A surface that mixes acidic side chains, exposed backbone and aromatic rings poses an awkward chemical problem. A binder has to cover the greasy patches while giving the polar groups it buries something in return for the water they lose. The site considered here, on Blasticidin M, is such a surface, and the binder is an antibody Fv.

Target sequence: MKKLFASVPMKGRTEEEIRESFAKMKRIAEAYEGEELELIDTWIAEDPPEGVRENAVWYLGKSLELLSTADVYIGVGTYGYFPGCCVKEEVAQLYKIKHYHVDATDIIPNWNELMQRLSALERPTLGL

Starting design: VH: QVQLVQSGAEVKKPGASVKVSCKASGYIFLFFPINWVRQAPRQGLEWMGMIYPKGGYTRYAQKFKDRVTMTRDTSTSTVYMELSSLRSEDTAVYYCARTEVEGDGIFIGYWGQGTLVTVSS VL: DIVMTQTPLSLSVTPGQPASISCRSSESALNLNGLYFIYWYLHKPGQPPQLLIYLASNRASGVPDRFSGSGSGTDFTLKISRVEAEDVGVYYCMQRTPITNTFGGGTKVEIK

The predicted pose of the binder on its target:
Amino acid sequence: MKKLFASVPMKGRTEEEIRESFAKMKRIAEAYEGEELELIDTWIAEDPPEGVRENAVWYLGKSLELLSTADVYIGVGTYGYFPGCCVKEEVAQLYKIKHYHVDATDIIPNWNELMQRLSALERPTLGL
Amino acid sequence: QVQLVQSGAEVKKPGASVKVSCKASGYIFLFFPINWVRQAPRQGLEWMGMIYPKGGYTRYAQKFKDRVTMTRDTSTSTVYMELSSLRSEDTAVYYCARTEVEGDGIFIGYWGQGTLVTVSS
Amino acid sequence: DIVMTQTPLSLSVTPGQPASISCRSSESALNLNGLYFIYWYLHKPGQPPQLLIYLASNRASGVPDRFSGSGSGTDFTLKISRVEAEDVGVYYCMQRTPITNTFGGGTKVEIK
């Protein structure tokens, strides 16, 4: 069974909300592929070790290790937010991992409320 | 302010191709997908597909998937829709439209002015 | 593929009278988030389409309160409580999924 990596926004969300998003992403990716896919468990339960200055970058690194095992990638368009999603998508594109793309608002309920909670003025670094 | 400015009207013969441009301004081009929607005379609106400018990902309606190609040029903030093997029934006004997010809704908003493509022998 | 069926195909209305337009989806319109991604557009002559209603029942910014949307499941309705001259045009419902956008066939509204 092909392995699926799904990239969804995590910051400001509970584990249950994030896992629900993964389930929705799996359903969409399986519709595109026409077959069942094995969702890679990308929830990182470990804490960053002492000395890590930016936890988000450490978690991104762990996530990229899991991405390296994927047959299929599915990501979300986040309208300029959530740098981790942007980086993983760029990796999938540049390294030619088969990939699909959907809008975050189709997957994440209460998108406007989440953006307000995260002070929607933060911007990810856009690739060039 | 968000603007989508499309290329001018075109007249084509059956069997040819047409490439319509849509130049975006007033927002960050890479952040939002662009849809293409057409309307033939005496017909309804018909979604043809969409492109995500970041990465160039496309999604096409089943009816058009074998004849349509959508591309973008990030340096000019422009998307393109090319329709090949034209038939007389492809005579229509072609709109580009940016995806809009409002509240918890996501939909086709911010429309270009439309481009008339006429296919005649 | 989802099919959106609109009725009636056309409607001739005396100014000040109500109008009602129905839209039916071939599948449940409930999305993955528990919302109805059903939208209503007005396409006036010489203008691009204009959003009237989003999420089945919410008026878009600047839309007069004589427009209302309702419905659930597969059946949705746009109502105009008092039709005015500027309401002439073709009305479309649209359903969005994560994969597609599908317009209904349209309903032409004319003034008698």

All structures and binding changes here are computed predictions, not measurements. Binder residues are labelled heavy or light and numbered sequentially along each chain, and unlabelled residues belong to the target. Each variant is made from, and compared with, the working design, meaning the best one so far.

## Variant 1: Heavy and light CDR3

Heavy G105N comes with light T97D/P98L. Heavy G105 grazes T105, light T97 grazes D106, and light P98 rests against I28 and D106. What these replacements produce is weaker predicted binding.

No reliable pose emerges. A new carboxylate near D106 may be repelled, or the loop may miss its rigid proline, but the effects cannot be separated.

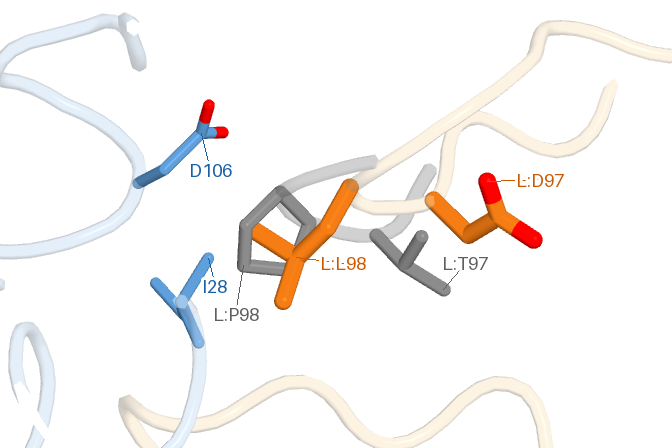
Light T97D/P98L beside target I28 and D106, with old side chains in gray, new ones in orange and target residues in blue. Dashes in these pictures mark polar contacts in a single prediction; the description keeps to bonds found in a majority of the models.

## Variant 2: Across the heavy loops

In heavy F31Y/Y57F/D104P, each heavy CDR changes. Heavy F31 lies against Y79 and G80, while heavy Y57 hydrogen-bonds to E89 and covers H99 and H101. Heavy D104 touches N110 and bonds to the W111 backbone. The model says this combination greatly weakens the interface.

The complex is too uncertain to inspect, though neither phenylalanine nor proline could keep the side-chain hydrogen bond of the residue it replaces.

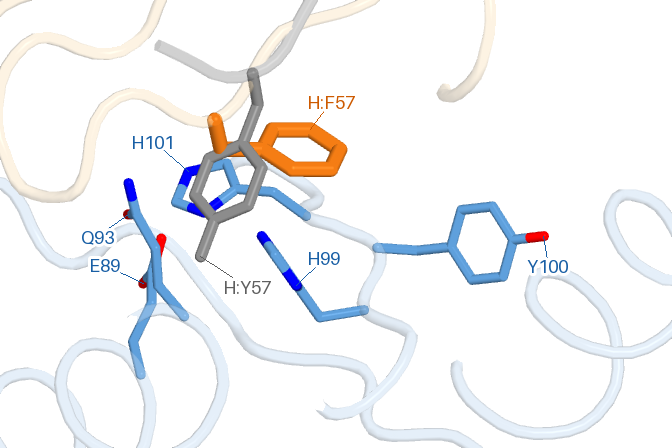
Heavy Y57F with target E89, H99, Y100 and H101.

## Variant 3: CDR-H2 and CDR-L3

Heavy G55R/R59N is paired with light P98L. Heavy G55 only brushes Q93, heavy R59 hydrogen-bonds to Y32 and the H101 backbone, and light P98 meets I28 and D106. Relative to the working design, predicted affinity decreases.

The new contacts are uncertain. Asparagine may be too short to reach the partners of heavy R59, although either accompanying replacement could be responsible.

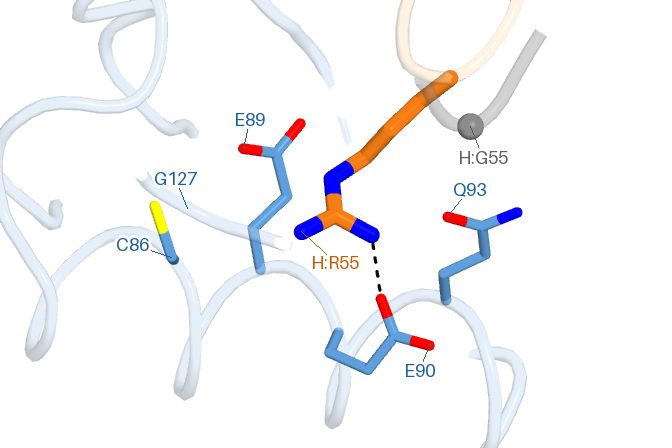
Heavy G55R near target E89, E90 and Q93.

## Variant 4: An acid in CDR-L1

Light N33D acts alone. The asparagine hydrogen-bonds to K24 and to the backbone of T105 and D106, and it leans on P109. Modelled affinity turns out much lower.

There is no dependable pose, but the chemistry is suggestive. Aspartate has nearly the same shape as asparagine, yet lacks the amide NH2 that can donate to backbone carbonyls. Its negative charge may also sit badly near D106.

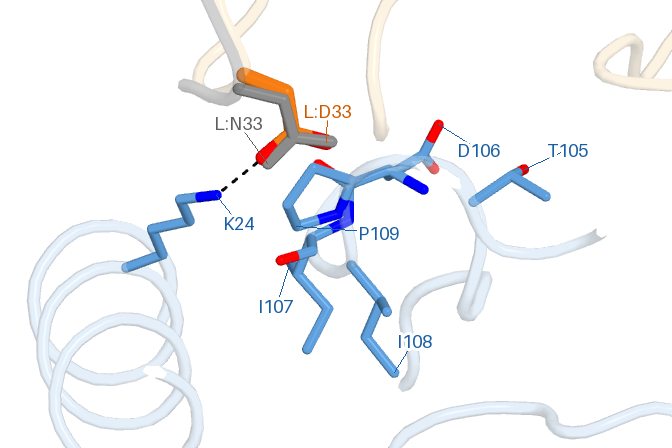
Light N33D among target K24, T105, D106 and P109.

## Variant 5: A ring and added acids

Heavy Y57F joins light N33D/I99E. Heavy Y57 bonds to E89, light N33 links K24 with the backbone around T105, and light I99 sits against Y32. Were the binder to take these on, the expected result would be a large loss of binding.

The binder cannot be placed with confidence. Since light N33D is very costly by itself, this says little about its companions.

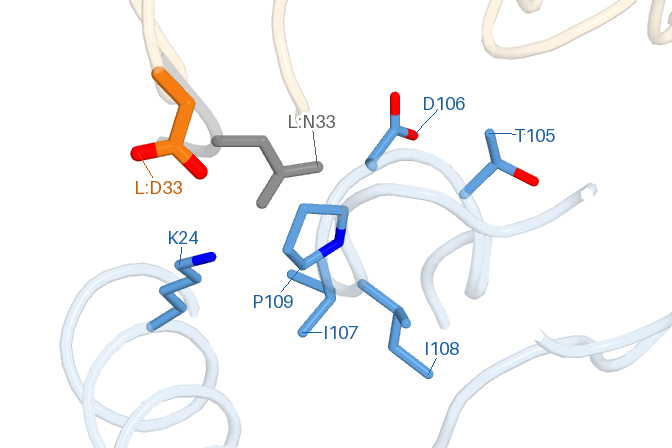
Light N33D laid onto the earlier design's pose, near target K24, T105 and D106.

## Variant 6: CDR-H2 and CDR-L1

Heavy R59H accompanies light L32Y/N33V. Heavy R59 reaches Y32 and the H101 backbone, light L32 nestles against K24 and I28, and light N33 bonds to K24 and the target backbone. The set produces far weaker computed binding.

No trustworthy structure shows why. Valine cannot make an amide's hydrogen bonds, which is one plausible cause, but the shorter histidine and bulkier tyrosine may also matter.

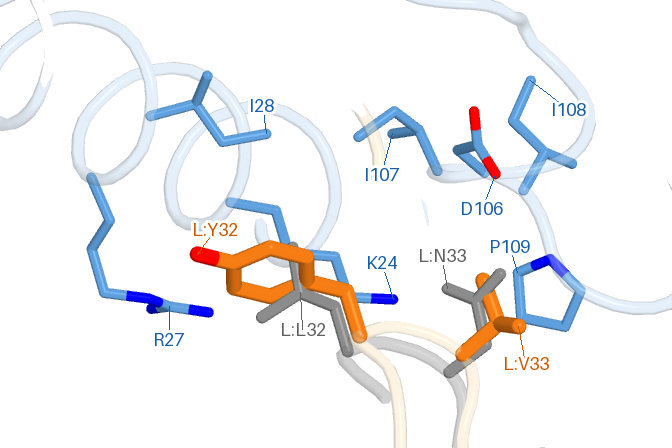
Light L32Y/N33V with target K24, R27, I28 and D106.

## Variant 7: Proline in, proline out

Heavy Y57M is combined with light N33P/P98S. The original residues contact, respectively, the E89, H99 and H101 patch, the region around K24 and T105, and I28 with D106. According to the model, the interface weakens sharply.

The pose is unresolved. Proline restricts backbone geometry, so adding it to one loop and removing it from another could reshape both, on top of the lost ring and amide.

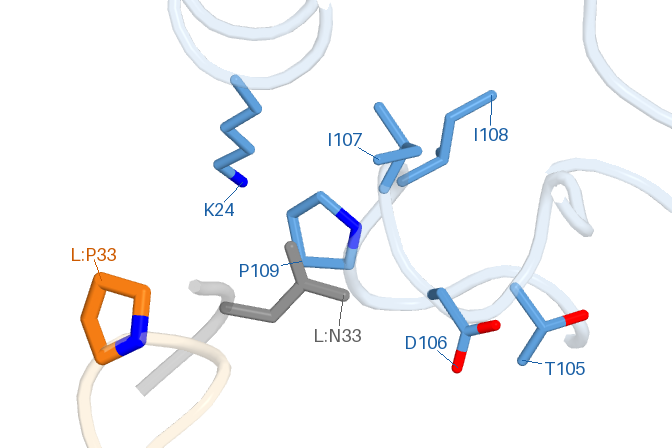
Light N33P laid onto the earlier design's pose, beside target K24, T105 and P109.

## Variant 8: A base in CDR-L1

Light N33K puts a long, positive side chain where the amide bonds to K24 and the T105 and D106 backbone. Against the working design, still the starting sequence, predicted affinity falls steeply.

No credible pose is available, but lysine may be too long and may repel K24. With either charge disfavored, the position seems to prefer a compact, neutral hydrogen-bonding group.

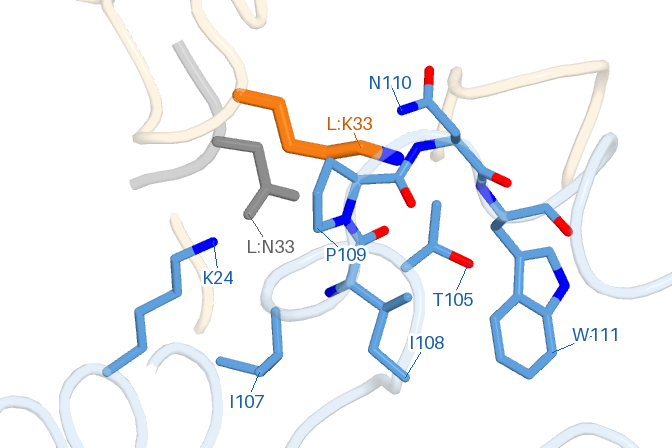
Light N33K laid onto the earlier design's pose, near target K24, T105 and P109.

## Variant 9: A hydroxyl in CDR-H2

Heavy G55S adds a small side chain where glycine hardly reaches Q93. Predicted affinity turns out higher, and this becomes the working design.

The serine's backbone now hydrogen-bonds to Q93, and heavy Y57 gains contact with Y100. Meanwhile, heavy F31 loses G80, heavy F32 loses Y79, and heavy K54 gives up its salt bridge to E90. Serine may favor a loop shape that presents its backbone to Q93, though such mixed changes do not fully explain the gain.

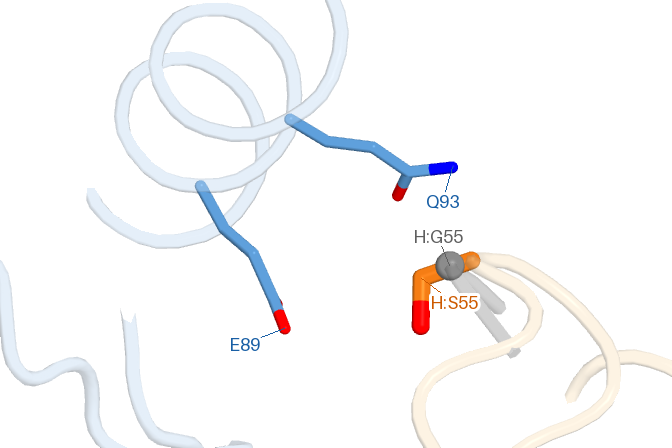
Heavy G55S beside target E89 and Q93.

## Variant 10: Around target D103

Heavy Y52L/I106S and light R96K all border D103. Heavy Y52 hydrogen-bonds to it and touches H101, heavy I106 presses on it and T105, and light R96 forms salt bridges with it and D106. Adopting these replacements would bring a large improvement in modelled binding, so all are carried forward with heavy G55S.

Heavy S106 now hydrogen-bonds to D103 and T105, with its backbone also bonding to T105. Heavy L52 keeps the H101 contact but leaves D103, and light K96 preserves the salt bridges. The contacts that heavy F31, F32 and K54 lost in variant 9 return.

A likely reading is that the target's carboxylate and hydroxyl are better served by serine than by a hydrocarbon. Still, the credit belongs to the set, since no replacement is tested alone.

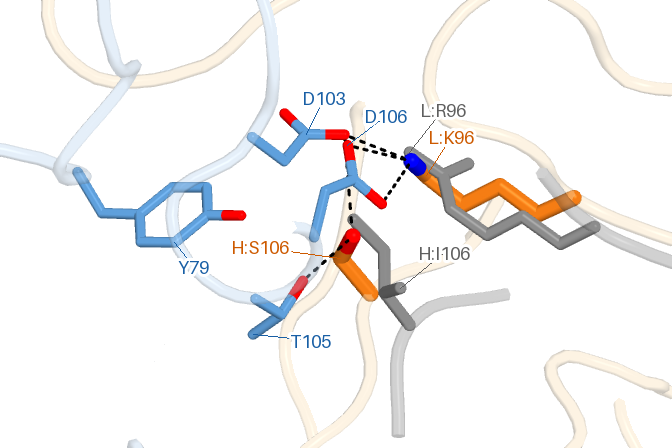
Heavy I106S and light R96K with target Y79, D103, T105 and D106.

## Variant 11: A longer amide

Light N33Q extends the side chain by one carbon. In the working design, the asparagine bonds to K24 and the T105 backbone and touches P109. The replacement produces weaker predicted binding.

Glutamine keeps the K24 bond, moves its backbone bonding to D106 and I107, and lies along D106 through P109. Broader contact does not help here, perhaps because the shorter amide fits with less strain and less flexibility to surrender.

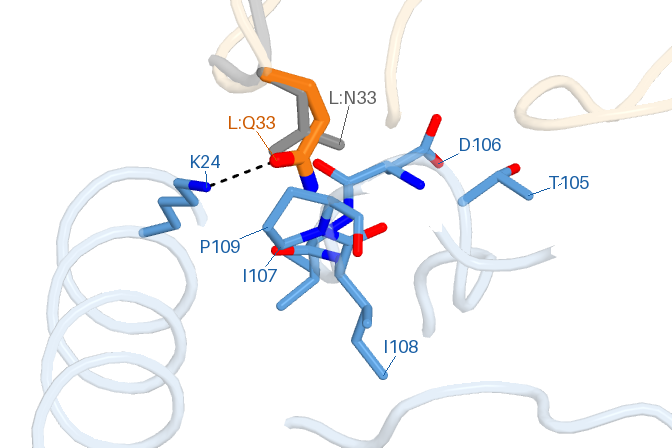
Light N33Q with target K24 and T105 through P109.

## Variant 12: A hydroxyl in CDR-L3

Light I99S replaces the isoleucine resting on the target's Y32. The model says this severely weakens the interface.

It offers no firm pose. Serine is small and polar, so it probably cannot supply the nonpolar surface that isoleucine presents to the ring.

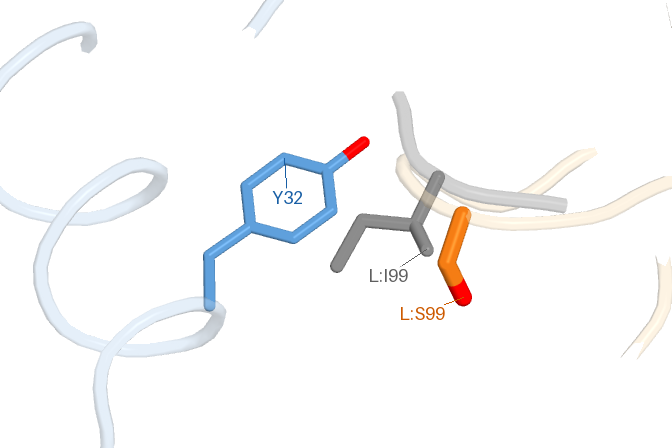
Light I99S laid onto the earlier design's pose, beside target Y32.

## Variant 13: A ring for a charge

Heavy K54Y replaces a lysine that touches C86 and forms a salt bridge with E90. Compared with the working design, computed affinity drops a long way.

The resulting arrangement is uncertain. Tyrosine cannot balance the charge on E90, and its rigid ring may fit poorly where a flexible chain lay.

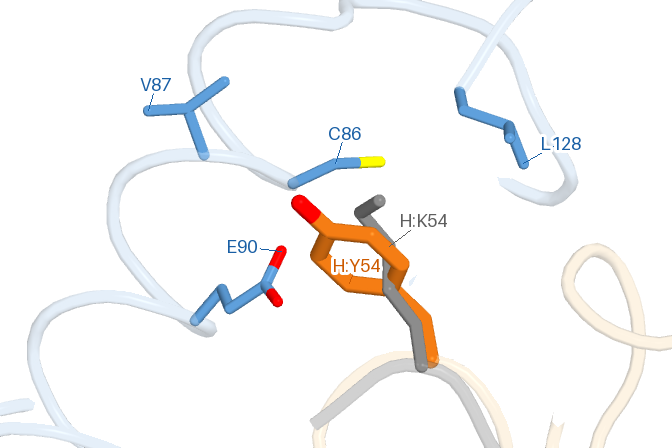
Heavy K54Y laid onto the earlier design's pose, near target C86 and E90.

## Variant 14: Changing side-chain sizes

Heavy L52Y/S55N comes with light N33G. Heavy L52 touches H101, heavy S55 fits against E89 and Q93, and light N33 bonds to K24 and the T105 backbone. Expected affinity turns out far lower.

No convincing pose results. Losing the light-chain amide would fit the earlier results at that position, so this is no clean test of returning tyrosine to heavy 52.

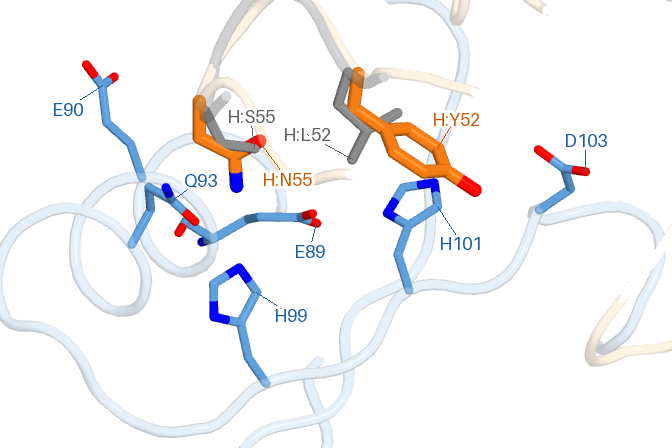
Heavy L52Y/S55N laid onto the earlier design's pose, with target E89, Q93, H101 and D103.

## Variant 15: An indole in CDR-L1

Light L32W enlarges the leucine lying against K24, R27 and I28 on a target helix. Were the binder to adopt it, the predicted loss of binding would be large.

Tryptophan keeps K24 but trades R27 and I28 for contact with I107 and a hydrogen bond to the D106 backbone. Light F37 also loses T105. The ring seems too bulky for leucine's place along the helix.

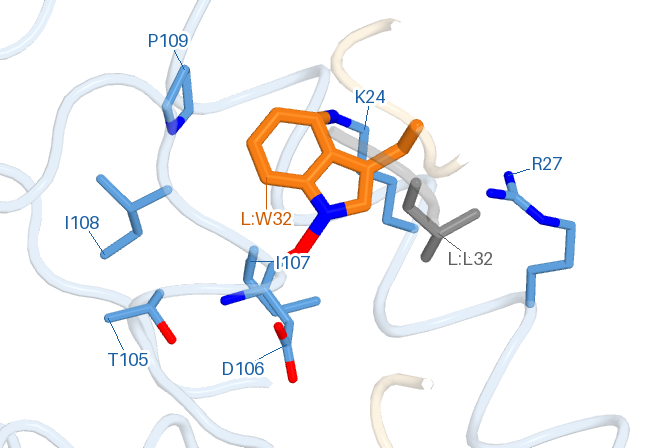
Light L32W among target K24, R27, D106 and I107.

## Variant 16: An amide beside the helix

Light L32Q puts a polar side chain at that same contact with K24, R27 and I28. As a result, predicted affinity roughly holds, and the working design keeps leucine.

Glutamine stays against K24 and hydrogen-bonds to its backbone and to R27, while heavy K54 adds packing against E90. These gains may offset the lost I28 contact, suggesting that fit matters more here than greasiness.

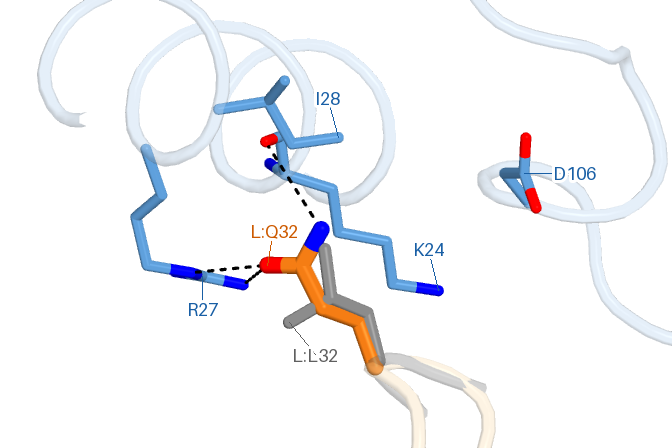
Light L32Q with target K24, R27 and I28.

## Variant 17: A branched residue in CDR-H2

Heavy Y57V removes the ring spread across H99, Y100 and H101. What it produces is much weaker modelled binding.

Valine only skims H101, the binder shifts, and heavy S55 no longer packs against Q93. A short side chain apparently cannot span this strand, and the ring may also help position its loop.

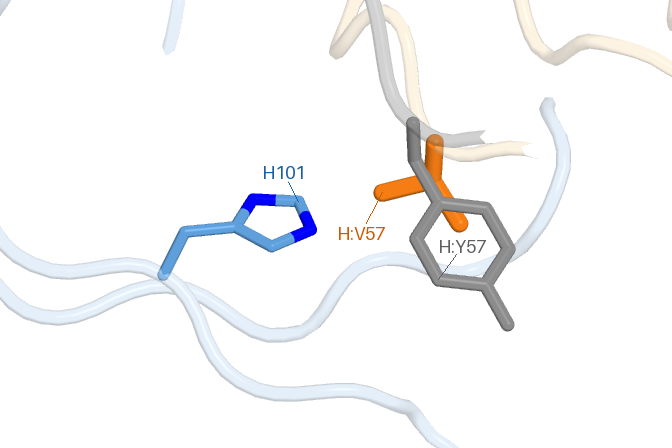
Heavy Y57V beside target H101, with the old binder laid onto the new pose.

## What the target wants

The best design overall is variant 10, carrying heavy Y52L/G55S/I106S and light R96K. It is predicted to bind far better than the start, with a confidently modelled interface.

Final design: VH: QVQLVQSGAEVKKPGASVKVSCKASGYIFLFFPINWVRQAPRQGLEWMGMILPKSGYTRYAQKFKDRVTMTRDTSTSTVYMELSSLRSEDTAVYYCARTEVEGDGSFIGYWGQGTLVTVSS VL: DIVMTQTPLSLSVTPGQPASISCRSSESALNLNGLYFIYWYLHKPGQPPQLLIYLASNRASGVPDRFSGSGSGTDFTLKISRVEAEDVGVYYCMQKTPITNTFGGGTKVEIK

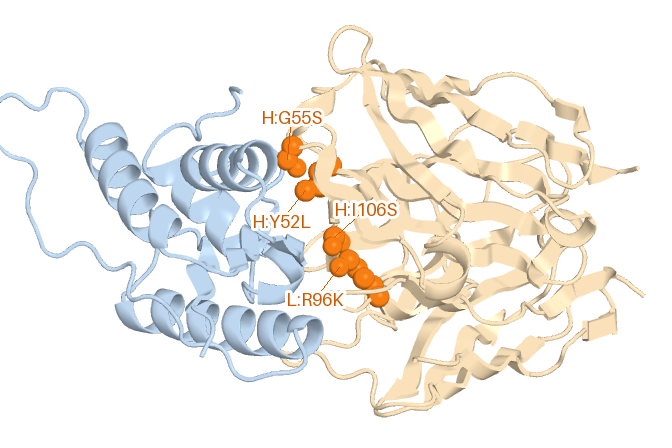
The whole final complex, with the target in pale blue, the binder in pale orange and side chains that differ from the start as orange spheres.

The predictions favor polar partners for the target's acids: lysine at heavy 54 for E90, a positive charge at light 96 for D103 and D106, and serine at heavy 106 for D103 and T105. The evidence for heavy S106, heavy L52 and light K96 applies to them as a group, whereas serine at heavy 55, beside Q93, helps on its own.

They also favor a broad ring at heavy 57 over H99 to H101, a hydrophobic side chain at light 99 against Y32, and asparagine at light 33, where even glutamine falls short. Light 32 accepts leucine or glutamine. Heavy F31, F32 and V101 gather around Y79, heavy R59 and D104 bond to target backbone, and light P98 meets I28, though none of these is tested individually.

The changes to avoid, on these predictions, are charge or extra length at light 33, tryptophan's bulk at light 32, an aromatic in place of heavy K54, and small residues at heavy 57 or light 99.